User: An arginine stands out among the glutamates on a helical face of this archaeal tetratricopeptide repeat protein. What would a nanobody need in order to bind there?

The target sequence is: MEQENHPLDGDLELKAREARVYVIAGEGYLKERWYSQADSCFYNALLLQPDNLDANLGIGQIHLESRAYAKAAERFQKALDLNPEHTRAQKCYTLAMELNAESKDDHTSSIRRIYEADVSEKTVN

The starting nanobody is: QVQLVESGGGLVQAGGSLRLSCAASGSISSSSLWGWYRQAPGKQRELVAAILSNGFTVYADSVKGRFTLSRDNAKNTVYLQMNSLKPEDTAVYYCNVFDNRDYWGQGTQVTVSS

Predicted complex (target, then binder):
């Protein structure tokens, strides 16, 4: 059975309109680097519309700028699940994955080198 | 049928204040979205401020701290208090109410001179 303007559609439209308002506000806060306020706005947009692509992009960007690269990649992947052709999401996903790999390598390598230098020095003595 | 009547616009010097009003005629549900938008010549209409159905207010970055949006439910009216006005605030300001459909006012001109 085809449905046109089901009663629940009006409520869904209100949620979509309010989610858009939250996204606009969140993007403004993000531009000014007010990360906590931006995150709250995008989260509220997702509460109203869980498949909001722009809110996922916003949260991903916050994670990226906070160097939480795995979480950023997760959010950009959600945006790509919604629109695989989204150019910014593709680029940001690739960047987040690359930075995540570099972060793990840098930290792991540095920690191990310090430990191994220490152990080697003790062995010589 | 719902009609929106904006008032309070005008000419003001930079640094000044204006108070816009938007009164709705007819029945507006408690689950409605009220907002102010503005449009300068040759530019797209942009969000200024909104009151969501849960009562939260949301402001565009460009007006935060200078504009205050409030609602008088008994009068079916929203107010936009605009302080510390800048020439960049010059635009036609439109009241919007979403209640199953969009209702728009005719707009009120705000002109901020330097």
């Amino acid at each position: 059975m085809e449905q046109e303007n089901h009663p629940l559609d009006g409520d869904l439209e209100l949620k979509a309109r309010e989610a858009r308002v939250y996204v606009i506000a969140g993007e403004g806060y993000l531009k000014e680097r007010w990360y906590s306020q931006a995150d709250s706005c995008f989260y509220n947009a997702l509460l109203l519309q869980p498949d909001n692509l722009d809110a996922n992009l916003g949260i991903g960007q916050i994670h990226l700028e906070s160097r939480a690269y795995a979480k950023a990649a997760e959010r950009f992947q959600k945006a790509l699940d919604l629109n695989p052709e989204h150019t910014r999401a593709q680029k940001c996903y690739t960047l987040a994955m690359e930075l995540n790999a570099e972060s793990k390598d840098d930290h792991t390598s540095s920690i191990r080198r310090i430990y191994e230098a220490d152990v080697s020095e003790k062995t010589v003595n | 049928q719902v009609q929106l009547v904006e008032s309070g616009g005008g000419l003001v010097q930079a640094g000044g204040s204006l108070r816009l009003s938007c009164a709705a005629s007819g029945s507006i549900s408690s689950s409605s979205l009220w907002g102010w938008y503005r449009q300068a010549p040759g530019k797209q209409r942009e969000l200024v401020a909104a009151i969501l159905s849960n009562g939260f207010t949301v402001y565009a970055d460009s007006v935060k701290g200078r504009f205050t949006l409030s609602r008088d439910n008994a009068k079916n009216t929203v107010y936009l208090q605009m302080n510390s006005l800048k020439p960049e605030d010059t635009a036609v300001y439109y009241c919007n109410v979403f209640d199953n459909r969009d209702y728009w006012g005719q707009g009120t001109q705000v002109t901020v001179s330097s």

Model: We can compare mutants with the parent sequence, meaning the best design so far. All structures and binding outcomes here are computational estimates, and none has been measured. Numbering runs sequentially along each chain, with no antibody scheme.

The arginine is the target's R17. Initially it forms a salt bridge with the nanobody's D102, while nanobody L52 rests against target E18, V21 and Y22.

User: What does F56→L in CDR2 do?

Model: The calculation favors it, making this mutant the parent sequence. Phenylalanine only grazes the target's Y22, whereas leucine settles against both Y22 and A25. The smaller, branched side chain probably fits this hydrophobic patch better, even though nanobody L33 and S53 lose their contacts with target E18.

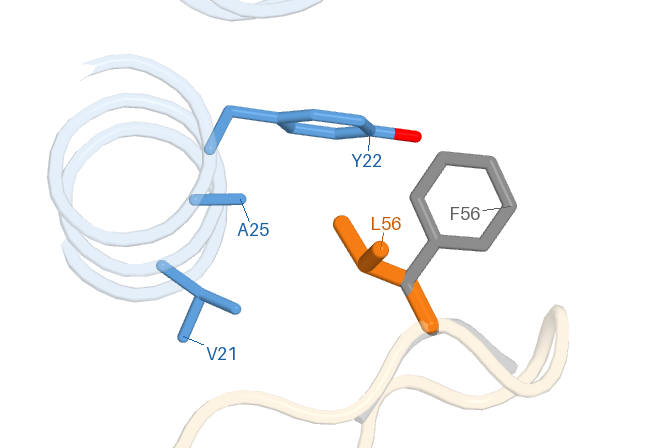
F56→L beside target V21, Y22 and A25, with the old side chain gray, the new one orange and target residues blue. Here and below, any dashes link polar atoms that lie close in one sampled model; some don't hold up in repeat predictions, and the text doesn't count them.

User: And F98→K, N100→L and D102→E together in CDR3?

Model: They are strongly disfavored, and no reliable pose emerges. In the parent, F98 lies against target E13, L14 and R17, N100 has a backbone hydrogen bond with target N5, and D102 pairs with R17. Trading a ring for a positive charge beside arginine could be costly, but no single mutation can be blamed.

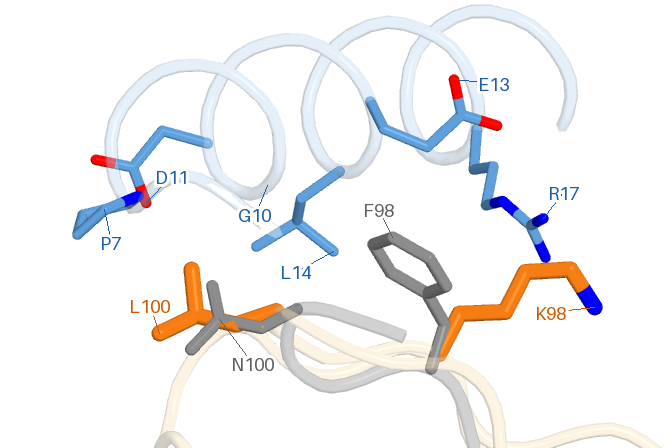
F98→K and N100→L laid onto the parent's pose, near target D11, E13, L14 and R17.

User: How about N96→W, at the base of CDR3?

Model: The calculation weighs heavily against it. Asparagine just brushes the target's R17, and with tryptophan the complex cannot be placed confidently. There may be too little room for so large a ring.

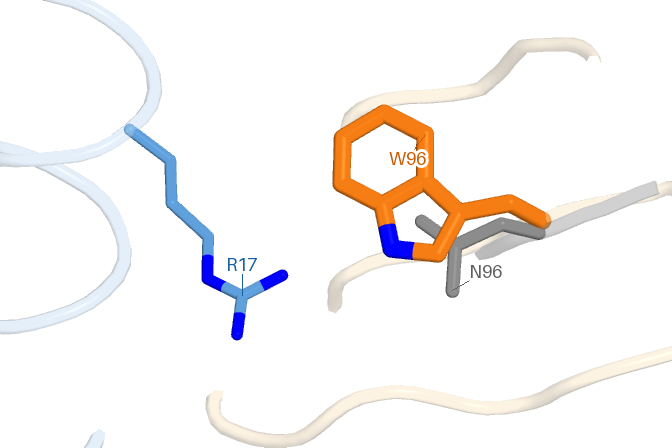
N96→W laid onto the parent's pose, beside target R17.

User: What about S31→D in CDR1, with L52→N and L56→F in CDR2?

Model: This mutant is sharply disfavored and has no dependable pose. S31 only skims target L14 and E18, but the two leucines cover E18, V21, Y22 and A25 between them. Making one polar and reverting the other plausibly weakens that hydrophobic cover, though the effects are not separated.

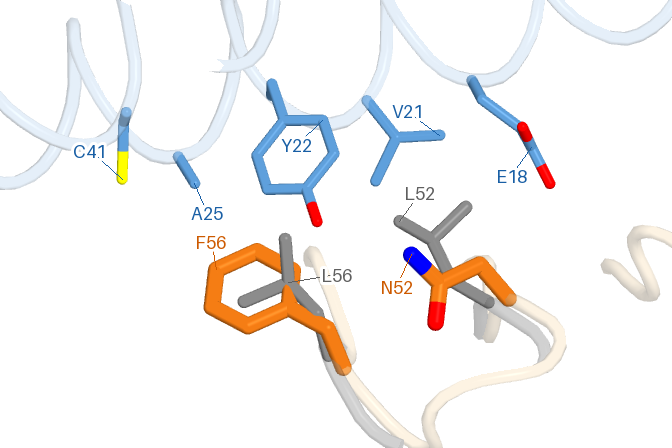
L52→N and L56→F laid onto the parent's pose, near target E18, V21, Y22 and A25.

User: What happens with S31→Y alone?

Model: It too is strongly disfavored. Serine's light touch on target L14 and E18 gives way to an uncertain pose, perhaps because tyrosine is too bulky for this part of CDR1.

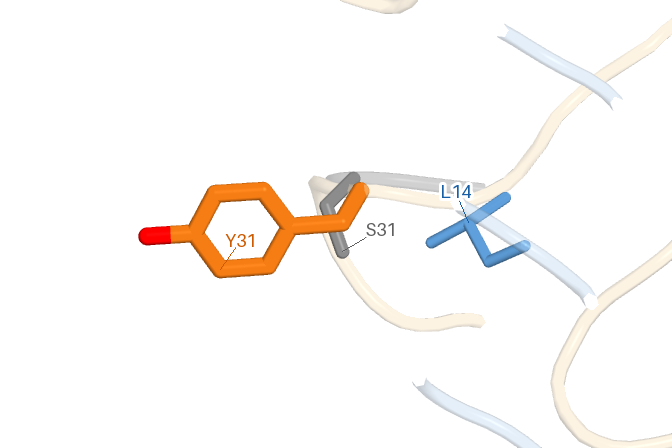
S31→Y laid onto the parent's pose, near target L14.

User: And L33→K in CDR1, with A50→G and V58→T in CDR2?

Model: The calculation disfavors them by a wide margin and finds no convincing pose. In the parent, L33 leans on target R17, A50 grazes V21, and V58 meets V21, I24 and A25. Each mutation reduces hydrophobic character, and lysine brings like charge toward R17, so any of them could contribute.

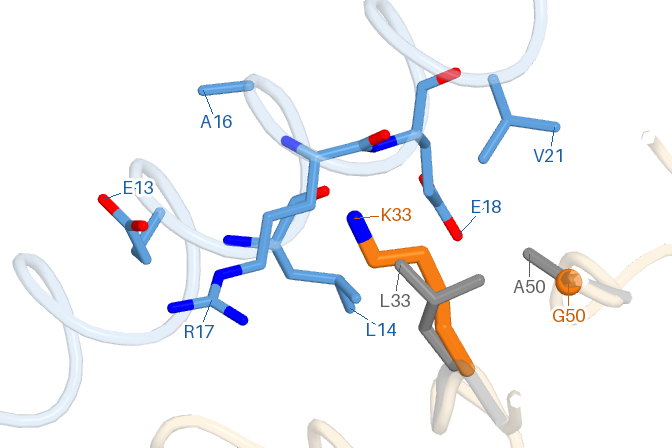
L33→K and A50→G laid onto the parent's pose, near target R17, E18 and V21.

User: How does S31→D fare by itself?

Model: It is favored and joins L56 in the parent sequence. Its own contacts do not explain this: serine skims target L14 and E18, while aspartate comes near D11, a like charge.

The benefit may come from a shift in pose. Nanobody Y37 gains a hydrogen bond to target R17, L33 meets E18, and L47 meets I24. Meanwhile, nanobody L52 leaves V21, and N54 and L56 leave Y22.

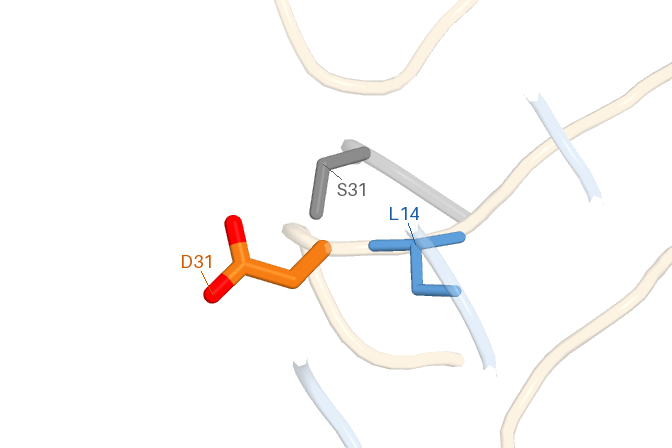
S31→D near target L14.

User: What about S53→A in CDR2?

Model: That mutant is heavily disfavored. In the current parent, S53 hydrogen-bonds to target E18 through both backbone and side chain, whereas alanine keeps no lasting contact. The pose also moves, undoing the contact exchanges just described. Losing the hydroxyl may matter, although F56→L is favored despite losing those bonds.

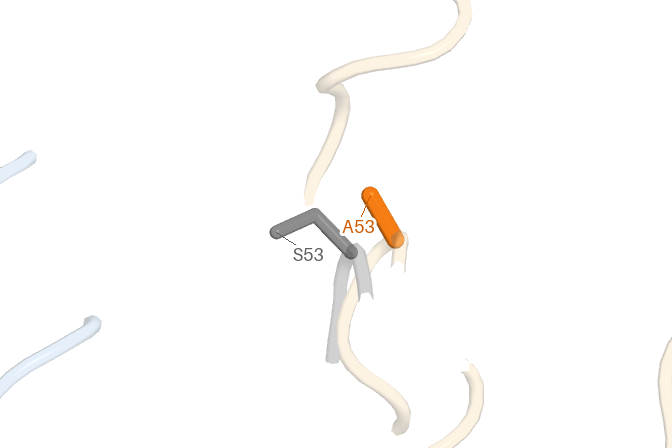
S53→A, with the parent laid onto the mutant's pose and no target residue close enough to draw.

User: And S32→A, V58→A and N100→Q, one in each CDR?

Model: The calculation favors the set, and all three pass into the parent sequence. Position 32 gives up its faint contact with target L14 and E18. At 58, valine's contacts with V21 and Y22 become alanine's with V21, I24 and A25. N100 merely brushes target G10, while the longer glutamine rests on it and hydrogen-bonds to D11.

The pose shifts too: nanobody L52 regains V21, and N54 and L56 regain Y22, at the cost of the contacts gained with S31→D. This mutant alone cannot apportion the credit.

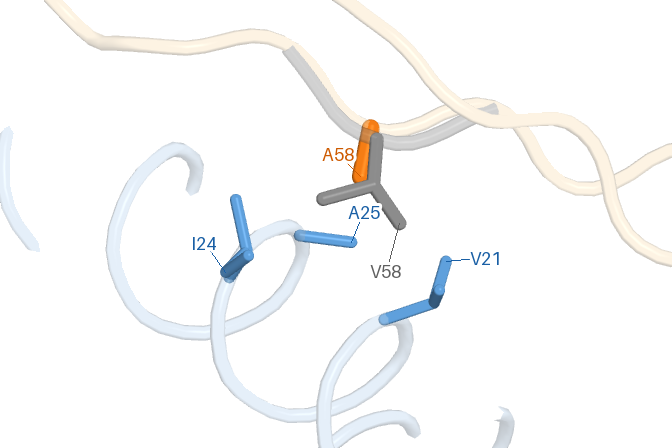
V58→A beside target V21, I24 and A25, with the previous parent laid onto the new pose.

User: What if only A58→V is applied?

Model: The reversal is strongly disfavored, so alanine matters in this background. Both residues meet target V21, I24 and A25, but with valine, nanobody L33 trades V21 for E18, Q100 leaves G10, and K64 loses its hydrogen bond to the G28 backbone. The extra bulk may keep the surfaces from seating closely.

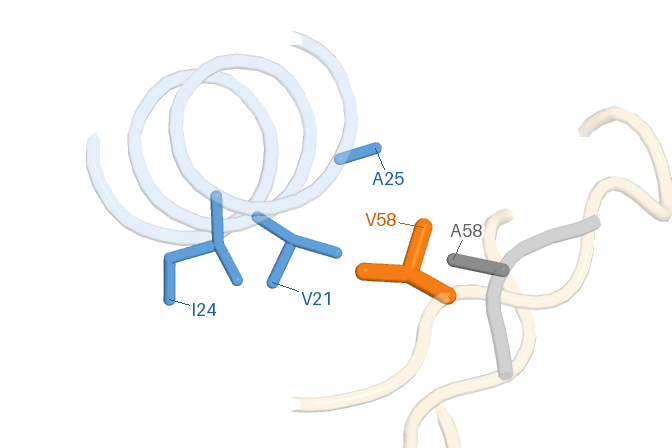
A58→V beside target V21, I24 and A25.

User: And T57→A, next door in CDR2?

Model: The calculation is essentially indifferent, and the parent keeps threonine. Either residue only grazes target A25, suggesting that this side chain contributes little.

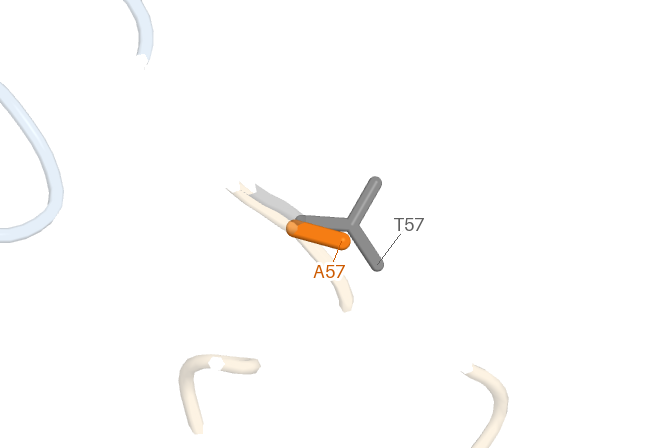
T57→A, with no target residue close enough to draw.

User: How about A50→S, T57→D and A58→L, all in CDR2?

Model: They are markedly disfavored, leaving no trustworthy pose. In the parent, both alanines sit against target V21, A58 also meets I24 and A25, and T57 is peripheral. Leucine may crowd position 58 as valine seems to, but the added hydroxyl and charge could also hurt.

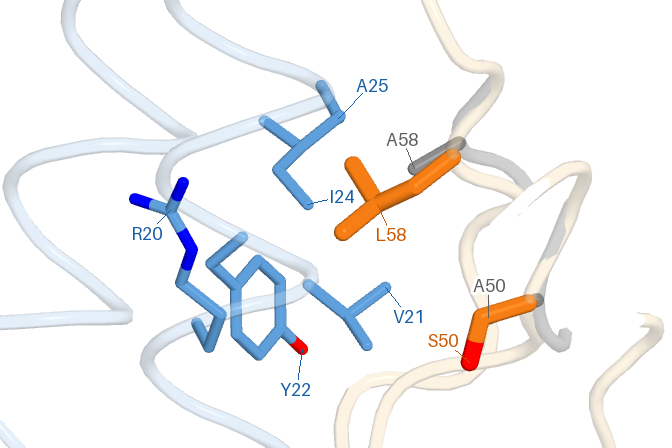
A50→S and A58→L laid onto the parent's pose, near target V21, I24 and A25.

User: What does D31→N do in CDR1?

Model: It is neither favored nor disfavored to any real degree, so aspartate stays. Both side chains lightly touch target L14 and E18. The negative charge appears dispensable here, with a similarly sized polar residue serving as well.

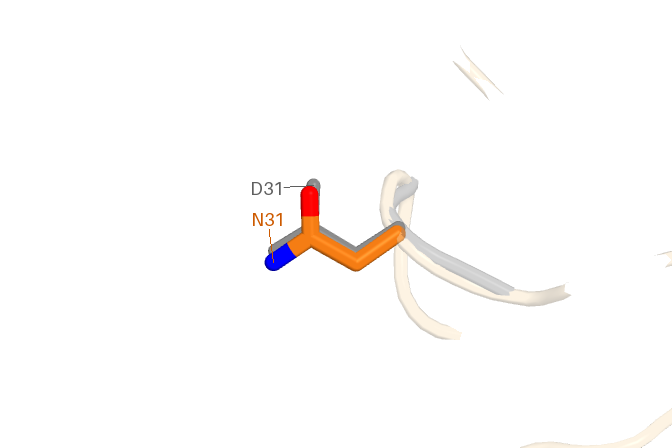
D31→N, with the parent laid onto the mutant's pose and no target residue close enough to draw.

User: And L52→S in CDR2?

Model: The calculation strongly disfavors it. Leucine spans target E18, V21 and Y22, and serine yields no reliable pose. A short polar side chain probably cannot replace that hydrophobic contact.

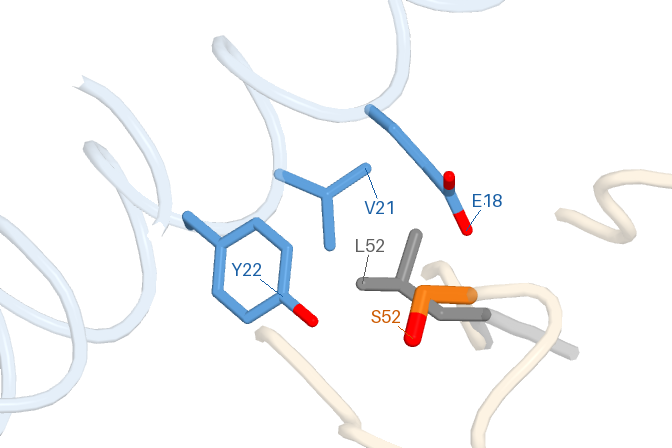
L52→S beside target E18, V21 and Y22.

User: What about L52→F?

Model: Phenylalanine is also heavily disfavored, again with an uncertain pose. Hydrophobicity alone is apparently insufficient: the space between target E18, V21 and Y22 seems to suit leucine's size and branching better than a flat ring.

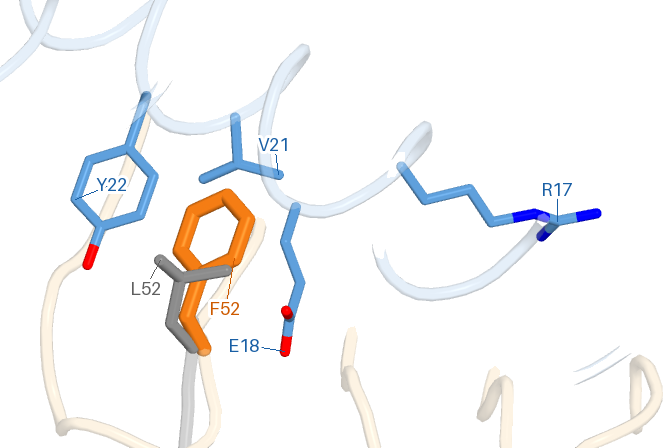
L52→F laid onto the parent's pose, near target R17, E18, V21 and Y22.

User: And A50→V in the same region?

Model: It is disfavored by a large margin. Valine still touches target V21, as alanine does, but the pose shifts. Nanobody L33 and A58 lose V21, and Q100 loses G10. One enlarged side chain seems to push its neighbors off the target.

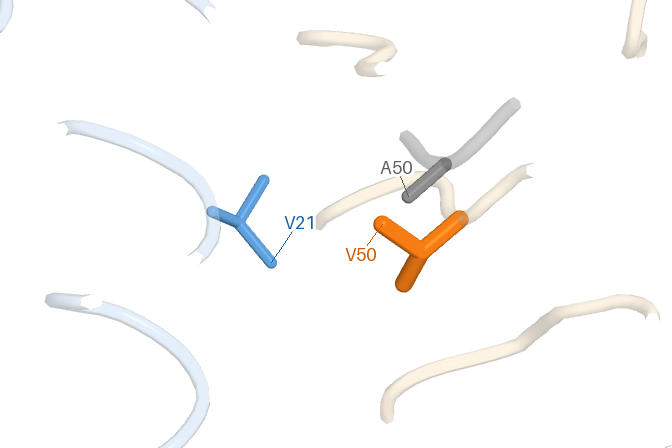
A50→V beside target V21.

User: Which design comes out best overall?

Model: It is the parent sequence carrying S31→D, S32→A, F56→L, V58→A and N100→Q. The calculation favors it greatly over the start, and its interface is predicted with confidence.

Its sequence is: QVQLVESGGGLVQAGGSLRLSCAASGSISSDALWGWYRQAPGKQRELVAAILSNGLTAYADSVKGRFTLSRDNAKNTVYLQMNSLKPEDTAVYYCNVFDQRDYWGQGTQVTVSS

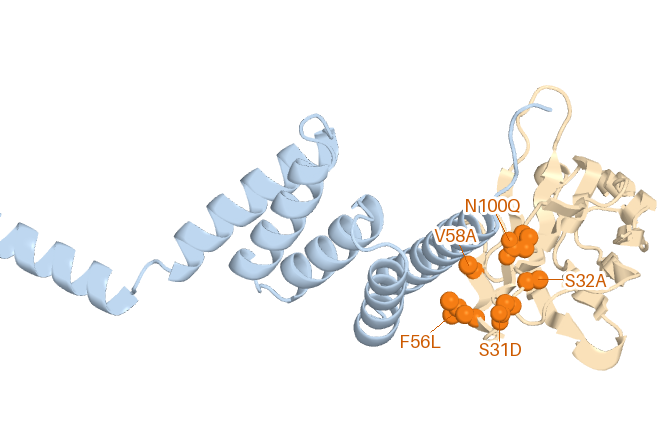
The final complex, with the target pale blue, the nanobody pale orange and side chains that differ from the start as orange spheres.

User: So what does this target want from a binder?

Model: The predictions favor a closely fitted hydrophobic surface over the target's V21, Y22, I24 and A25. On the nanobody, that means leucine at 52 and 56 and small alanines at 50 and 58, with L33 bridging target V21 and R17.

Toward the other end of the site, the favored design sets F98 against target E13, L14 and R17, pairs D102 with R17, and reaches D11 with Q100. Further polar contacts join nanobody N54 to target Y22, D61 to K31, and K64 to the G28 backbone. These roles are read from the modelled structure, without single mutations to confirm them.

The predictions also favor keeping serine at 53 and a compact polar residue, aspartate or asparagine, at 31, while 57 accepts threonine or alanine. They weigh against large rings at 31 and 96, either serine or phenylalanine at 52, and extra bulk at 50 and 58.